# Nanobody substitutions at a helical site on a phage late promoter transcription accessory protein

A surface that mixes aromatic rings with charged side chains poses a chemical problem: a binder must cover the rings without stranding polar groups away from water. Here, such a surface belonged to a mostly helical site on the late promoter transcription accessory protein from Caudoviricetes.

Target sequence: MNNLNPFKSQNIIETDEMKGLFKELQELTTRICLQYVEDCGTTVSIDSIHRNIQASIDYDITVFKICANSALLNQPNTNLPPEERIVIAAHTAYNEIVDNGKA

Starting nanobody sequence: QVQLQESGGGLVQAGGSLRLSCAGSGRTLSLYRMAWFRQAPGKEREFVSSINMESGNTVYRDSVKGRFTIARDNAANAVYLQMNSLKPEDTAVYYCAAAEKGVRFSYWGQGTQVTVSS

A model of the two together, with the target as the first chain:
Amino acid sequence: MNNLNPFKSQNIIETDEMKGLFKELQELTTRICLQYVEDCGTTVSIDSIHRNIQASIDYDITVFKICANSALLNQPNTNLPPEERIVIAAHTAYNEIVDNGKA
Amino acid sequence: QVQLQESGGGLVQAGGSLRLSCAGSGRTLSLYRMAWFRQAPGKEREFVSSINMESGNTVYRDSVKGRFTIARDNAANAVYLQMNSLKPEDTAVYYCAAAEKGVRFSYWGQGTQVTVSS
């Protein structure tokens, strides 16, 4: 139970699958932030937009790691290889953010 | 439109405590997700903690979990951050932020300075 959990690591995500999910999450968050700027009209500075996007990405990554850790710990089938269990947990967390707007 | 005003920042010794407050005006915060962010000099603004004002569900950055507690008071239209066991690394301007569902953090206070001396 106390083996390495990549979702609690302070380190950079190591697999191509995990890197891809973080890239997609950043793109989703950026799109949502830019849509809000469009909806609000016009007076938001470029620096303010950048800060809002960066802050929101940091929030979404934090939520992703928490959701993925919870999904990993609550998996109903623990007989799978550890790397497969990690990938399943990551996709579960990503889908919660994408499908439910959980950020 | 909602306006946010932080208070409670200051200078404190390492190991000490501070309580930050964020008051909302213009609109009730009860359906918003509220969060604290912080920004140290020369660094990007980083997420600290959030609370869903409707459900009470909380999120904490790992580096503050167990030391910081976020709390809501919907009757006062406010959110608080209790910061215990403060470290020099916690030195930053702390910002309160608000987000509606399906939107990211788009309302921000002006910030309150927290300085933790060793």

All structures and outcomes were computed from predicted interfaces rather than measured. Numbering is sequential along each chain and follows no antibody scheme.

Initially, the binder's CDR3 loop lay against target residues including Tyr36, Tyr59 and Asp60, while CDR1 reached target Tyr59 and Ala103. The framework met the target from Arg51 to Thr62. In each round, a script made substitutions in the working design, the best design up to that point.

## Round 1: S106K

In this binder, S106K reduced predicted binding. The lysine in CDR3 rested against target Tyr36, as the serine had. Binder Arg104 gained a hydrogen bond to target Thr29 but lost contact with target Cys33 and Ser56, and the backbone hydrogen bond between binder Arg45 and target Gln54 disappeared. The longer, charged side chain may have displaced the surrounding interface, and it was not kept.

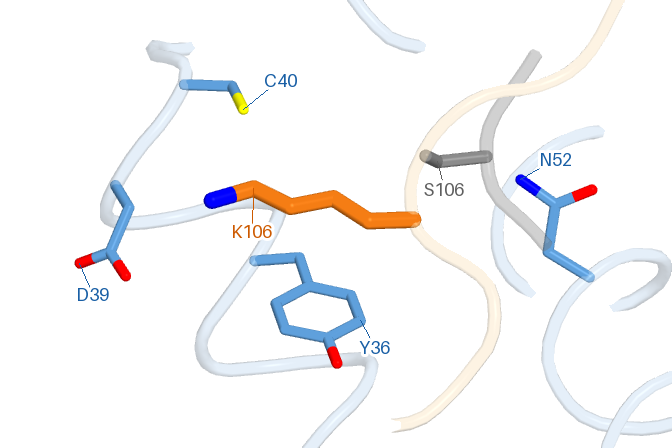
S106K with the old side chain in gray, the new one in orange, and target Tyr36, Asp39, Cys40 and Asn52 in blue. Dashes in these pictures mark polar contacts in a single prediction; the text follows the consensus of the predictions, so the two can differ.

## Round 2: K101R + S106A

With K101R + S106A in place, predicted binding fell. Binder position 101 made no lasting target contact as either lysine or arginine, and Ala106 preserved the serine's contact with target Tyr36. The contacts did not explain the decline, and both substitutions were discarded.

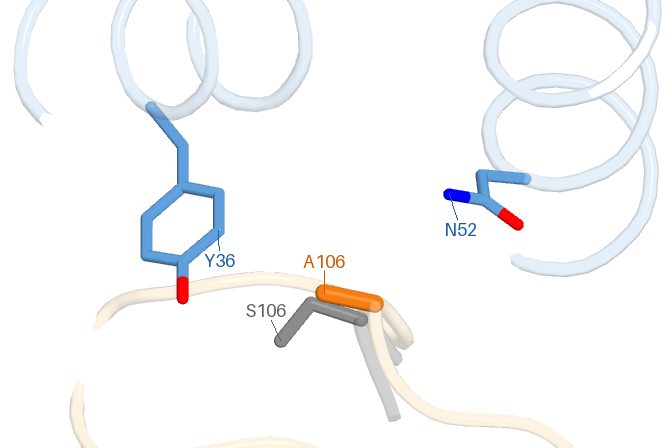
S106A beside target Tyr36 and Asn52.

## Round 3: R33V

The R33V variant was predicted to destabilize binding. In CDR1, Arg33 had lain against target Tyr59 and Ala103, whereas valine only grazed the tyrosine. A short, branched side chain probably could not span the gap to the target, and the working design kept its arginine.

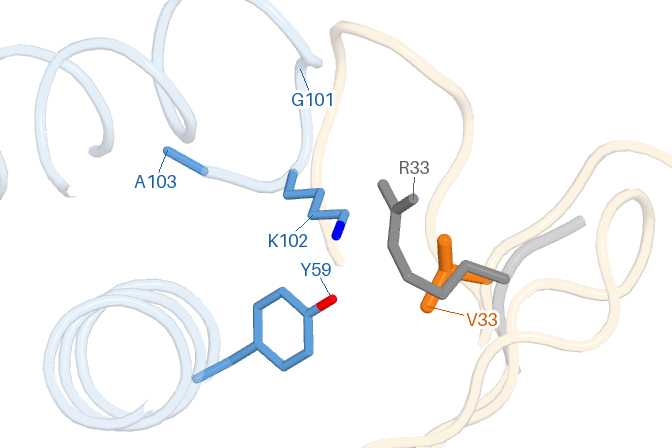
R33V with target Tyr59, Gly101, Lys102 and Ala103.

## Round 4: S50H

The S50H substitution loosened the binder's modelled hold on the target. In CDR2, Ser50 had scarcely reached target Tyr59, while histidine pressed against it and formed a hydrogen bond. Binder Arg61 also gained a hydrogen bond to target Thr62. However, binder Val103 and Tyr107 lost their interactions with target Tyr36, and binder Arg104 lost its packing against target Asp60. The local gain apparently came at the expense of CDR3, and serine was retained.

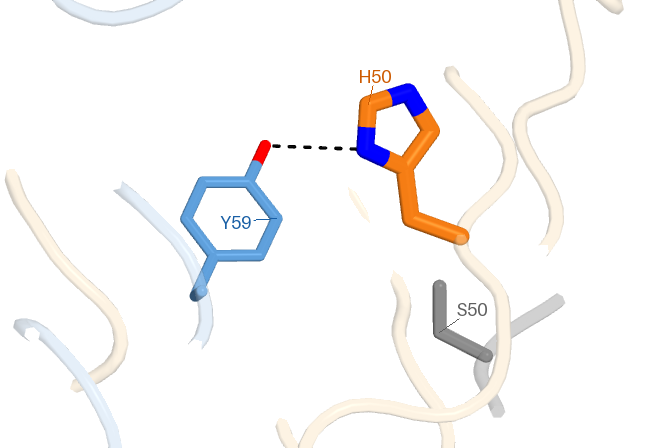
S50H beside target Tyr59.

## Round 5: R104Y

In this binder, R104Y greatly reduced predicted binding. Arg104 in CDR3 had stretched along target Thr29, Ile32, Cys33 and Ser56 and formed a salt bridge with target Asp60. Tyrosine kept only the cysteine contact, and framework contacts with target Gln54 were also lost. A rigid, neutral ring seemed a poor replacement for a flexible cation facing a carboxylate, and it was rejected.

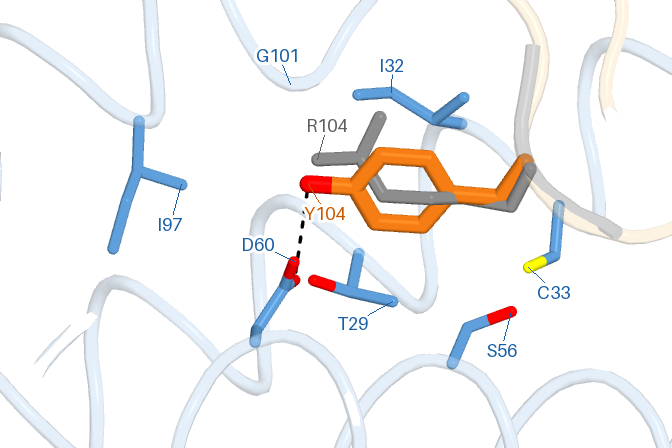
R104Y among target Thr29, Ile32, Cys33, Ser56 and Asp60.

## Round 6: R104H

With R104H in place, predicted binding fell steeply. The variant could not be placed reliably, so its contacts were unknown. Histidine is shorter than arginine and mostly uncharged at neutral pH, which would make the salt bridge to target Asp60 hard to preserve. The working design remained the starting sequence.

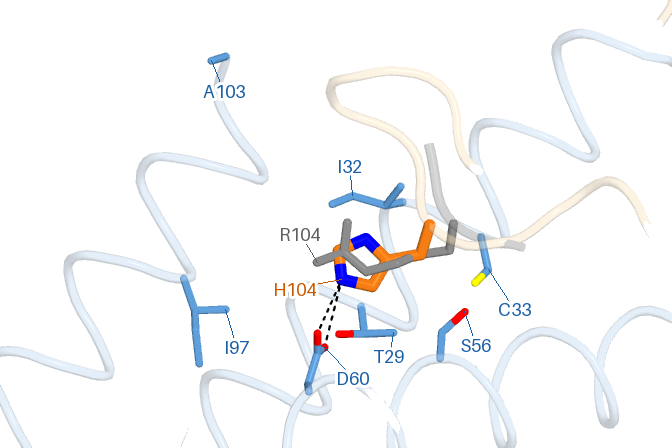
R104H near target Thr29, Cys33, Ser56 and Asp60.

## Round 7: R33K + S106N

The R33K + S106N variant was predicted to stabilize binding and became the working design. Where binder Arg33 had offered only packing, Lys33 formed hydrogen bonds to target Tyr59 and to the backbone of target Lys102 and Ala103. Binder Asn106 stayed against target Tyr36 and added a hydrogen bond to it, although binder Tyr107 lost its own, and binder Arg104 left target Thr29. The new amine and amide interactions plausibly outweighed these losses, but neither substitution could be credited alone.

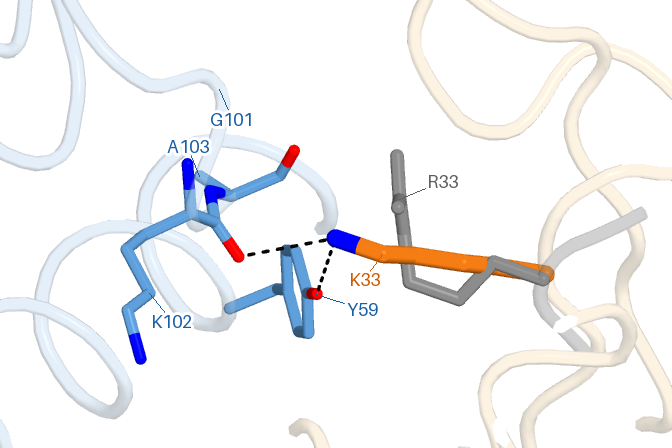
R33K with target Tyr59, Gly101, Lys102 and Ala103.

## Round 8: Y32F + F105K

The Y32F + F105K pair made the modelled hold much looser. Previously, binder Tyr32 in CDR1 had only brushed target Gly101, while Phe105 in CDR3 had rested on target Tyr59. No dependable pose emerged for the variant. Replacing an aromatic contact with a charge was the likelier cause, although the substitutions were not separated. Neither was kept.

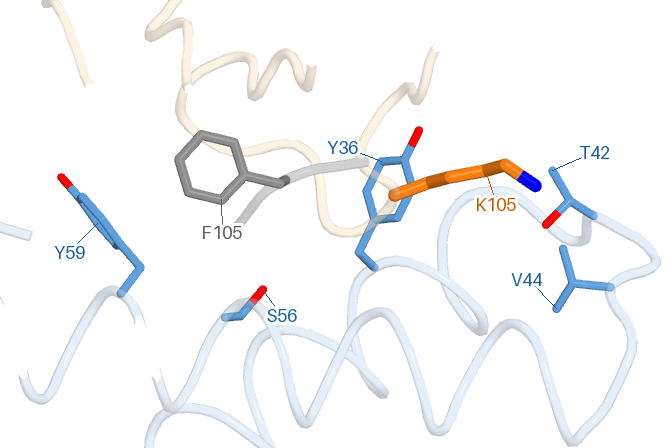
F105K laid onto the earlier design's pose, with target Tyr36, Ser56 and Tyr59.

## Round 9: T28D + K33R + V103E

In this binder, T28D + K33R + V103E did not appreciably alter predicted binding. Position 28 in CDR1 had no stable target contact before or after. Binder Arg33 lay against target Tyr59 and kept that hydrogen bond but lost the lysine's bonds to the target backbone. Binder Glu103 touched target Tyr36 as valine had, and the hydrogen bond to that tyrosine passed from binder Asn106 to Tyr107. Binder Phe105 gained a backbone hydrogen bond to target Ser56. Gains and losses may have cancelled, and the working design was unchanged.

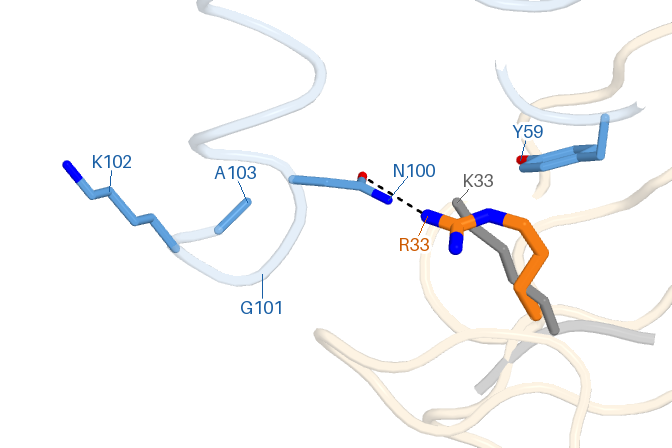
K33R near target Tyr59, Lys102 and Ala103.

## Round 10: N106R

With N106R in place, predicted binding dropped sharply. Arginine still lay against target Tyr36 but lacked the asparagine's hydrogen bond, and binder Lys33 lost its bond to the backbone of target Ala103. Together with S106K, this suggested that long cations fitted poorly at binder position 106. Asparagine was retained.

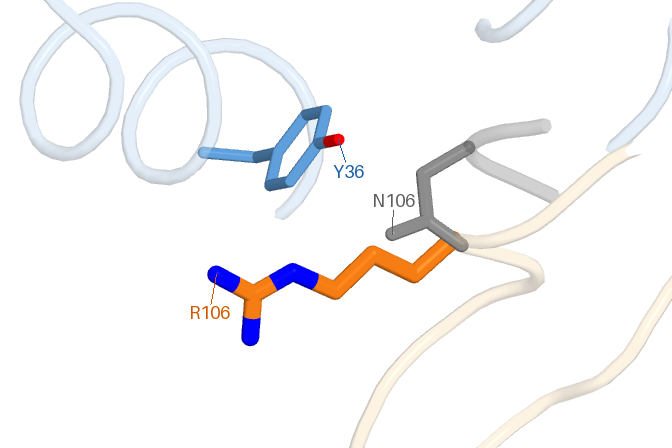
N106R beside target Tyr36.

## Round 11: R104H

The R104H variant, now made alongside binder Lys33 and Asn106, was predicted to destabilize binding severely. Histidine formed hydrogen bonds to target Thr29 and Asp60 and touched target Cys33 and Ser56, but the salt bridge and the contact with target Ile32 were gone. Binder contacts with target Gln54 and Ala103 were lost too. Hydrogen bonding apparently could not replace the arginine's charge and reach, and the substitution was dropped.

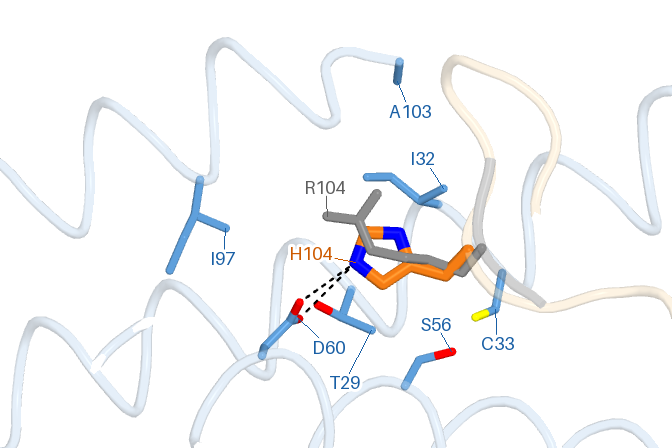
R104H among target Thr29, Ile32, Cys33, Ser56 and Asp60.

## Round 12: V103Y

The V103Y substitution tightened the modelled hold and entered the working design. Valine in CDR3 had touched only target Tyr36; tyrosine kept that contact and extended to target Asp39, packing against it and forming a hydrogen bond. A ring tipped with a hydroxyl probably suited this pairing of aromatic and acidic neighbours. Elsewhere, binder Phe105 gained a backbone hydrogen bond to target Ser56, and binder Tyr107 replaced Asn106 as a hydrogen-bond partner of target Tyr36. Some framework contact with target Asn52 and Gln54 was lost.

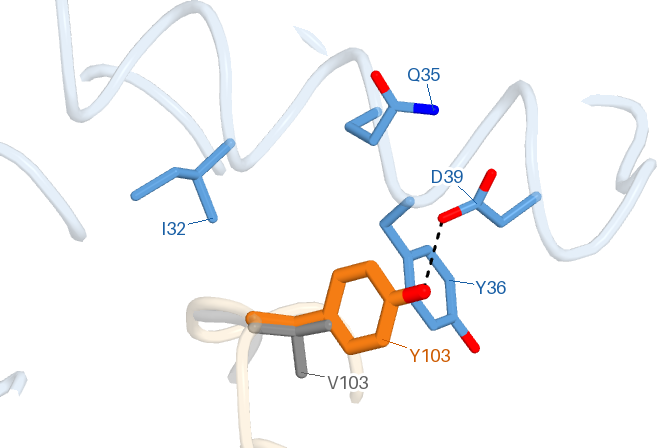
V103Y with target Ile32, Gln35, Tyr36 and Asp39.

## Round 13: L31I + K33R + N106H

In this binder, L31I + K33R + N106H boosted predicted binding, and all three were carried forward. Position 31 in CDR1 remained without a lasting target contact. Binder Arg33 preserved the lysine's interactions with target Tyr59 and bonded to the backbone of target Ala103 instead of Gly101. Binder Asn106 had by then only rested on target Tyr36, whereas His106 also reached target Cys33 and formed a hydrogen bond to target Asn52. Binder Glu44 and Glu100 gained hydrogen bonds to target Gln54 and Tyr36, respectively. The compact, polar histidine ring may have filled its site better, although its contribution was not isolated.

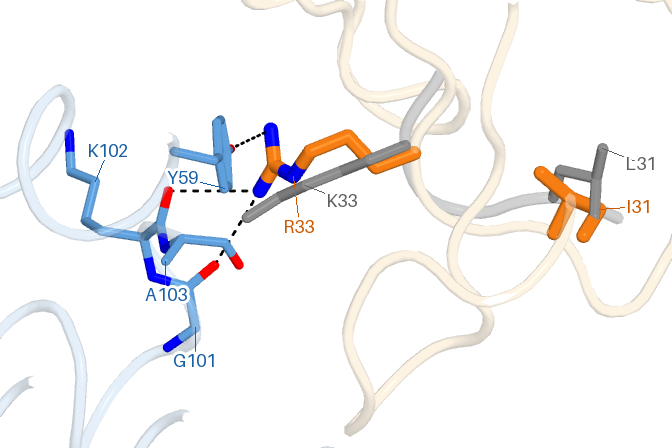
K33R and L31I with target Tyr59, Gly101, Lys102 and Ala103.

## Round 14: S50A + G102S + R104Y

With S50A + G102S + R104Y in place, predicted binding fell markedly. Binder Ala50 met target Tyr59 more fully than serine had, and position 102 in CDR3 still only skimmed target Ile32. Binder Tyr104 occupied much of the arginine's site but offered target Asp60 a hydrogen bond in place of a salt bridge. Binder contacts with target Gln54 and Ala103 also lapsed. Given round 5, losing the arginine was the probable cause, and nothing was kept.

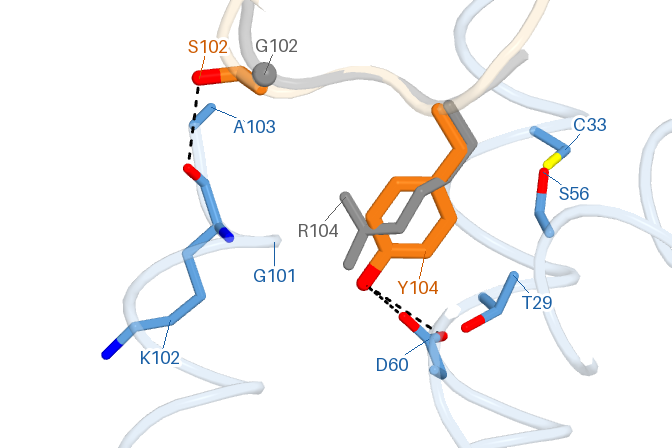
R104Y and G102S with target Thr29, Cys33, Ser56 and Asp60.

## Round 15: F105D

The F105D variant was predicted to destabilize binding greatly and was discarded. Binder Phe105 had lain against target Tyr59 and made a backbone hydrogen bond to target Ser56; the aspartate variant could not be positioned with confidence. Removing the ring and forcing a charge against an aromatic surface was probably costly, consistent with the variant containing F105K.

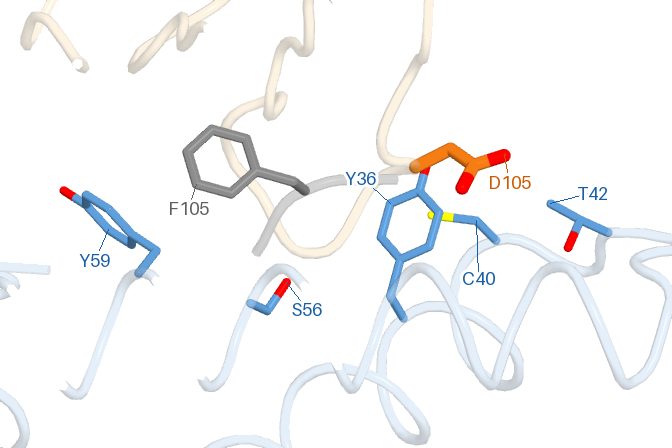
F105D laid onto the earlier design's pose, with target Tyr36, Ser56 and Tyr59.

## Round 16: I31L + Y103K + H106A

The I31L + Y103K + H106A combination left the modelled hold far looser. Binder position 31 again made no persistent contact. Binder Lys103 and Ala106 both touched target Tyr36, but the former lost target Asp39 and the latter lost target Cys33 and Asn52. The backbone hydrogen bond from binder Phe105 to target Ser56 also disappeared. These combined CDR3 losses probably explained the result, and the working design stood.

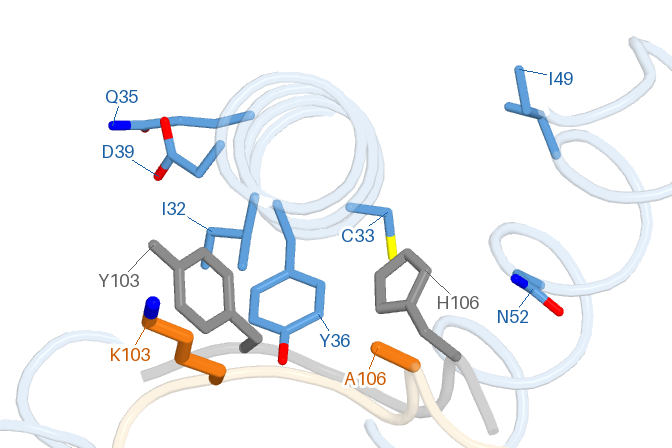
Y103K and H106A with target Cys33, Tyr36, Asp39 and Asn52.

## Round 17: Y107F

In this binder, Y107F left predicted binding essentially unaltered. Tyr107 in CDR3 had rested against target Tyr36 and formed a hydrogen bond with it, whereas phenylalanine, lacking the hydroxyl, made only marginal contact. Binder Phe47 gained packing against target Asp58. The lost bond may have been worth little more than one to water. The substitution was not adopted.

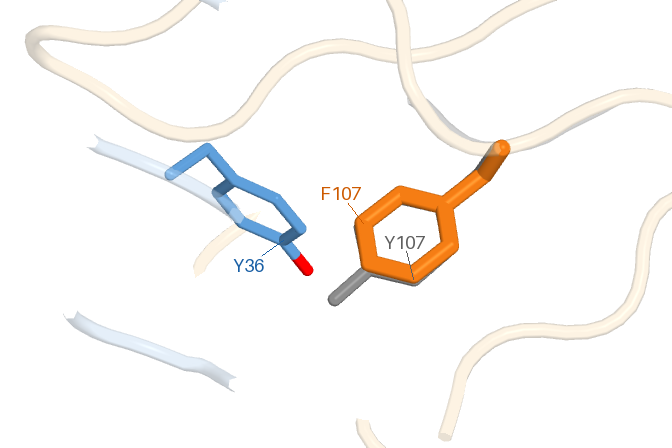
Y107F beside target Tyr36.

## Round 18: M53L + Y103K + H106S

With M53L + Y103K + H106S in place, predicted binding fell steeply. Position 53 in CDR2 had no stable target contact with either side chain. Binder Lys103 formed a salt bridge with target Asp39 but left target Tyr36, while binder Ser106 touched that tyrosine without reaching target Cys33 or Asn52. Other CDR3 interactions with target Tyr36 and Ser56 were lost as well. The new ion pair apparently could not offset the loss of both rings, and the variant was set aside.

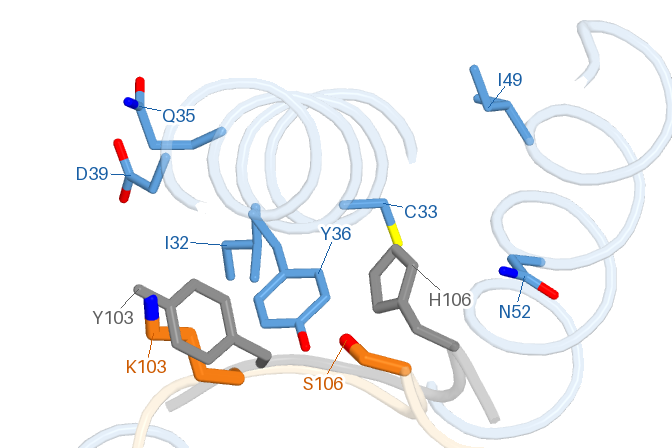
Y103K and H106S with target Cys33, Tyr36, Asp39 and Asn52.

## What the predictions favored

The best design came from round 13 and differed from the start by L31I + V103Y + S106H, with binder position 33 restored to arginine. Its predicted binding was far better than that of the starting nanobody, and its interface was modelled with confidence.

Final sequence: QVQLQESGGGLVQAGGSLRLSCAGSGRTLSIYRMAWFRQAPGKEREFVSSINMESGNTVYRDSVKGRFTIARDNAANAVYLQMNSLKPEDTAVYYCAAAEKGYRFHYWGQGTQVTVSS

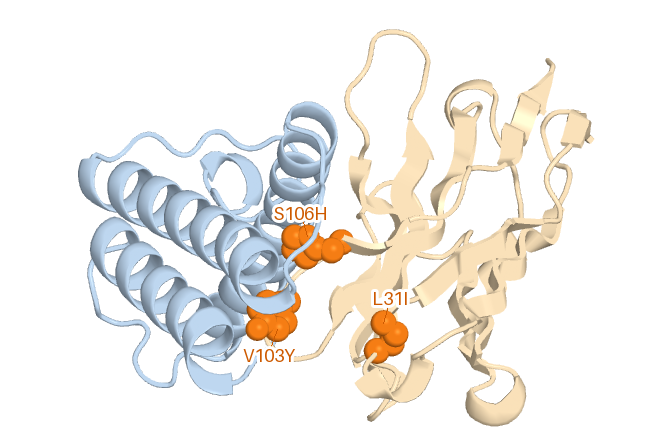
The final complex, with the target in pale blue, the binder in pale orange and side chains that differ from the start as orange spheres.

The predictions favored a CDR3 anchored by Arg104, whose long cationic side chain paired with target Asp60, and by Phe105, whose ring met target Tyr59. Around target Tyr36, they favored rings that could both pack and form hydrogen bonds: binder Tyr103 reaching target Asp39 and, on evidence from combined substitutions only, binder His106 reaching target Asn52. Binder position 33 was best served by a long, basic side chain, either arginine or lysine, between target Tyr59 and the target's C-terminal backbone. Binder position 107 tolerated loss of its hydroxyl. Framework residues Phe37, Glu44, Arg45, Phe47, Arg61 and Trp108 also lined the interface but were never varied.

The predictions argued against replacing binder Arg104 with a neutral ring, putting a charge at binder position 105, placing lysine or arginine at 106, shortening 33 to valine or enlarging 50 to histidine. They also disfavored variants that gained a local hydrogen bond or salt bridge while giving up CDR3 packing around target Tyr36.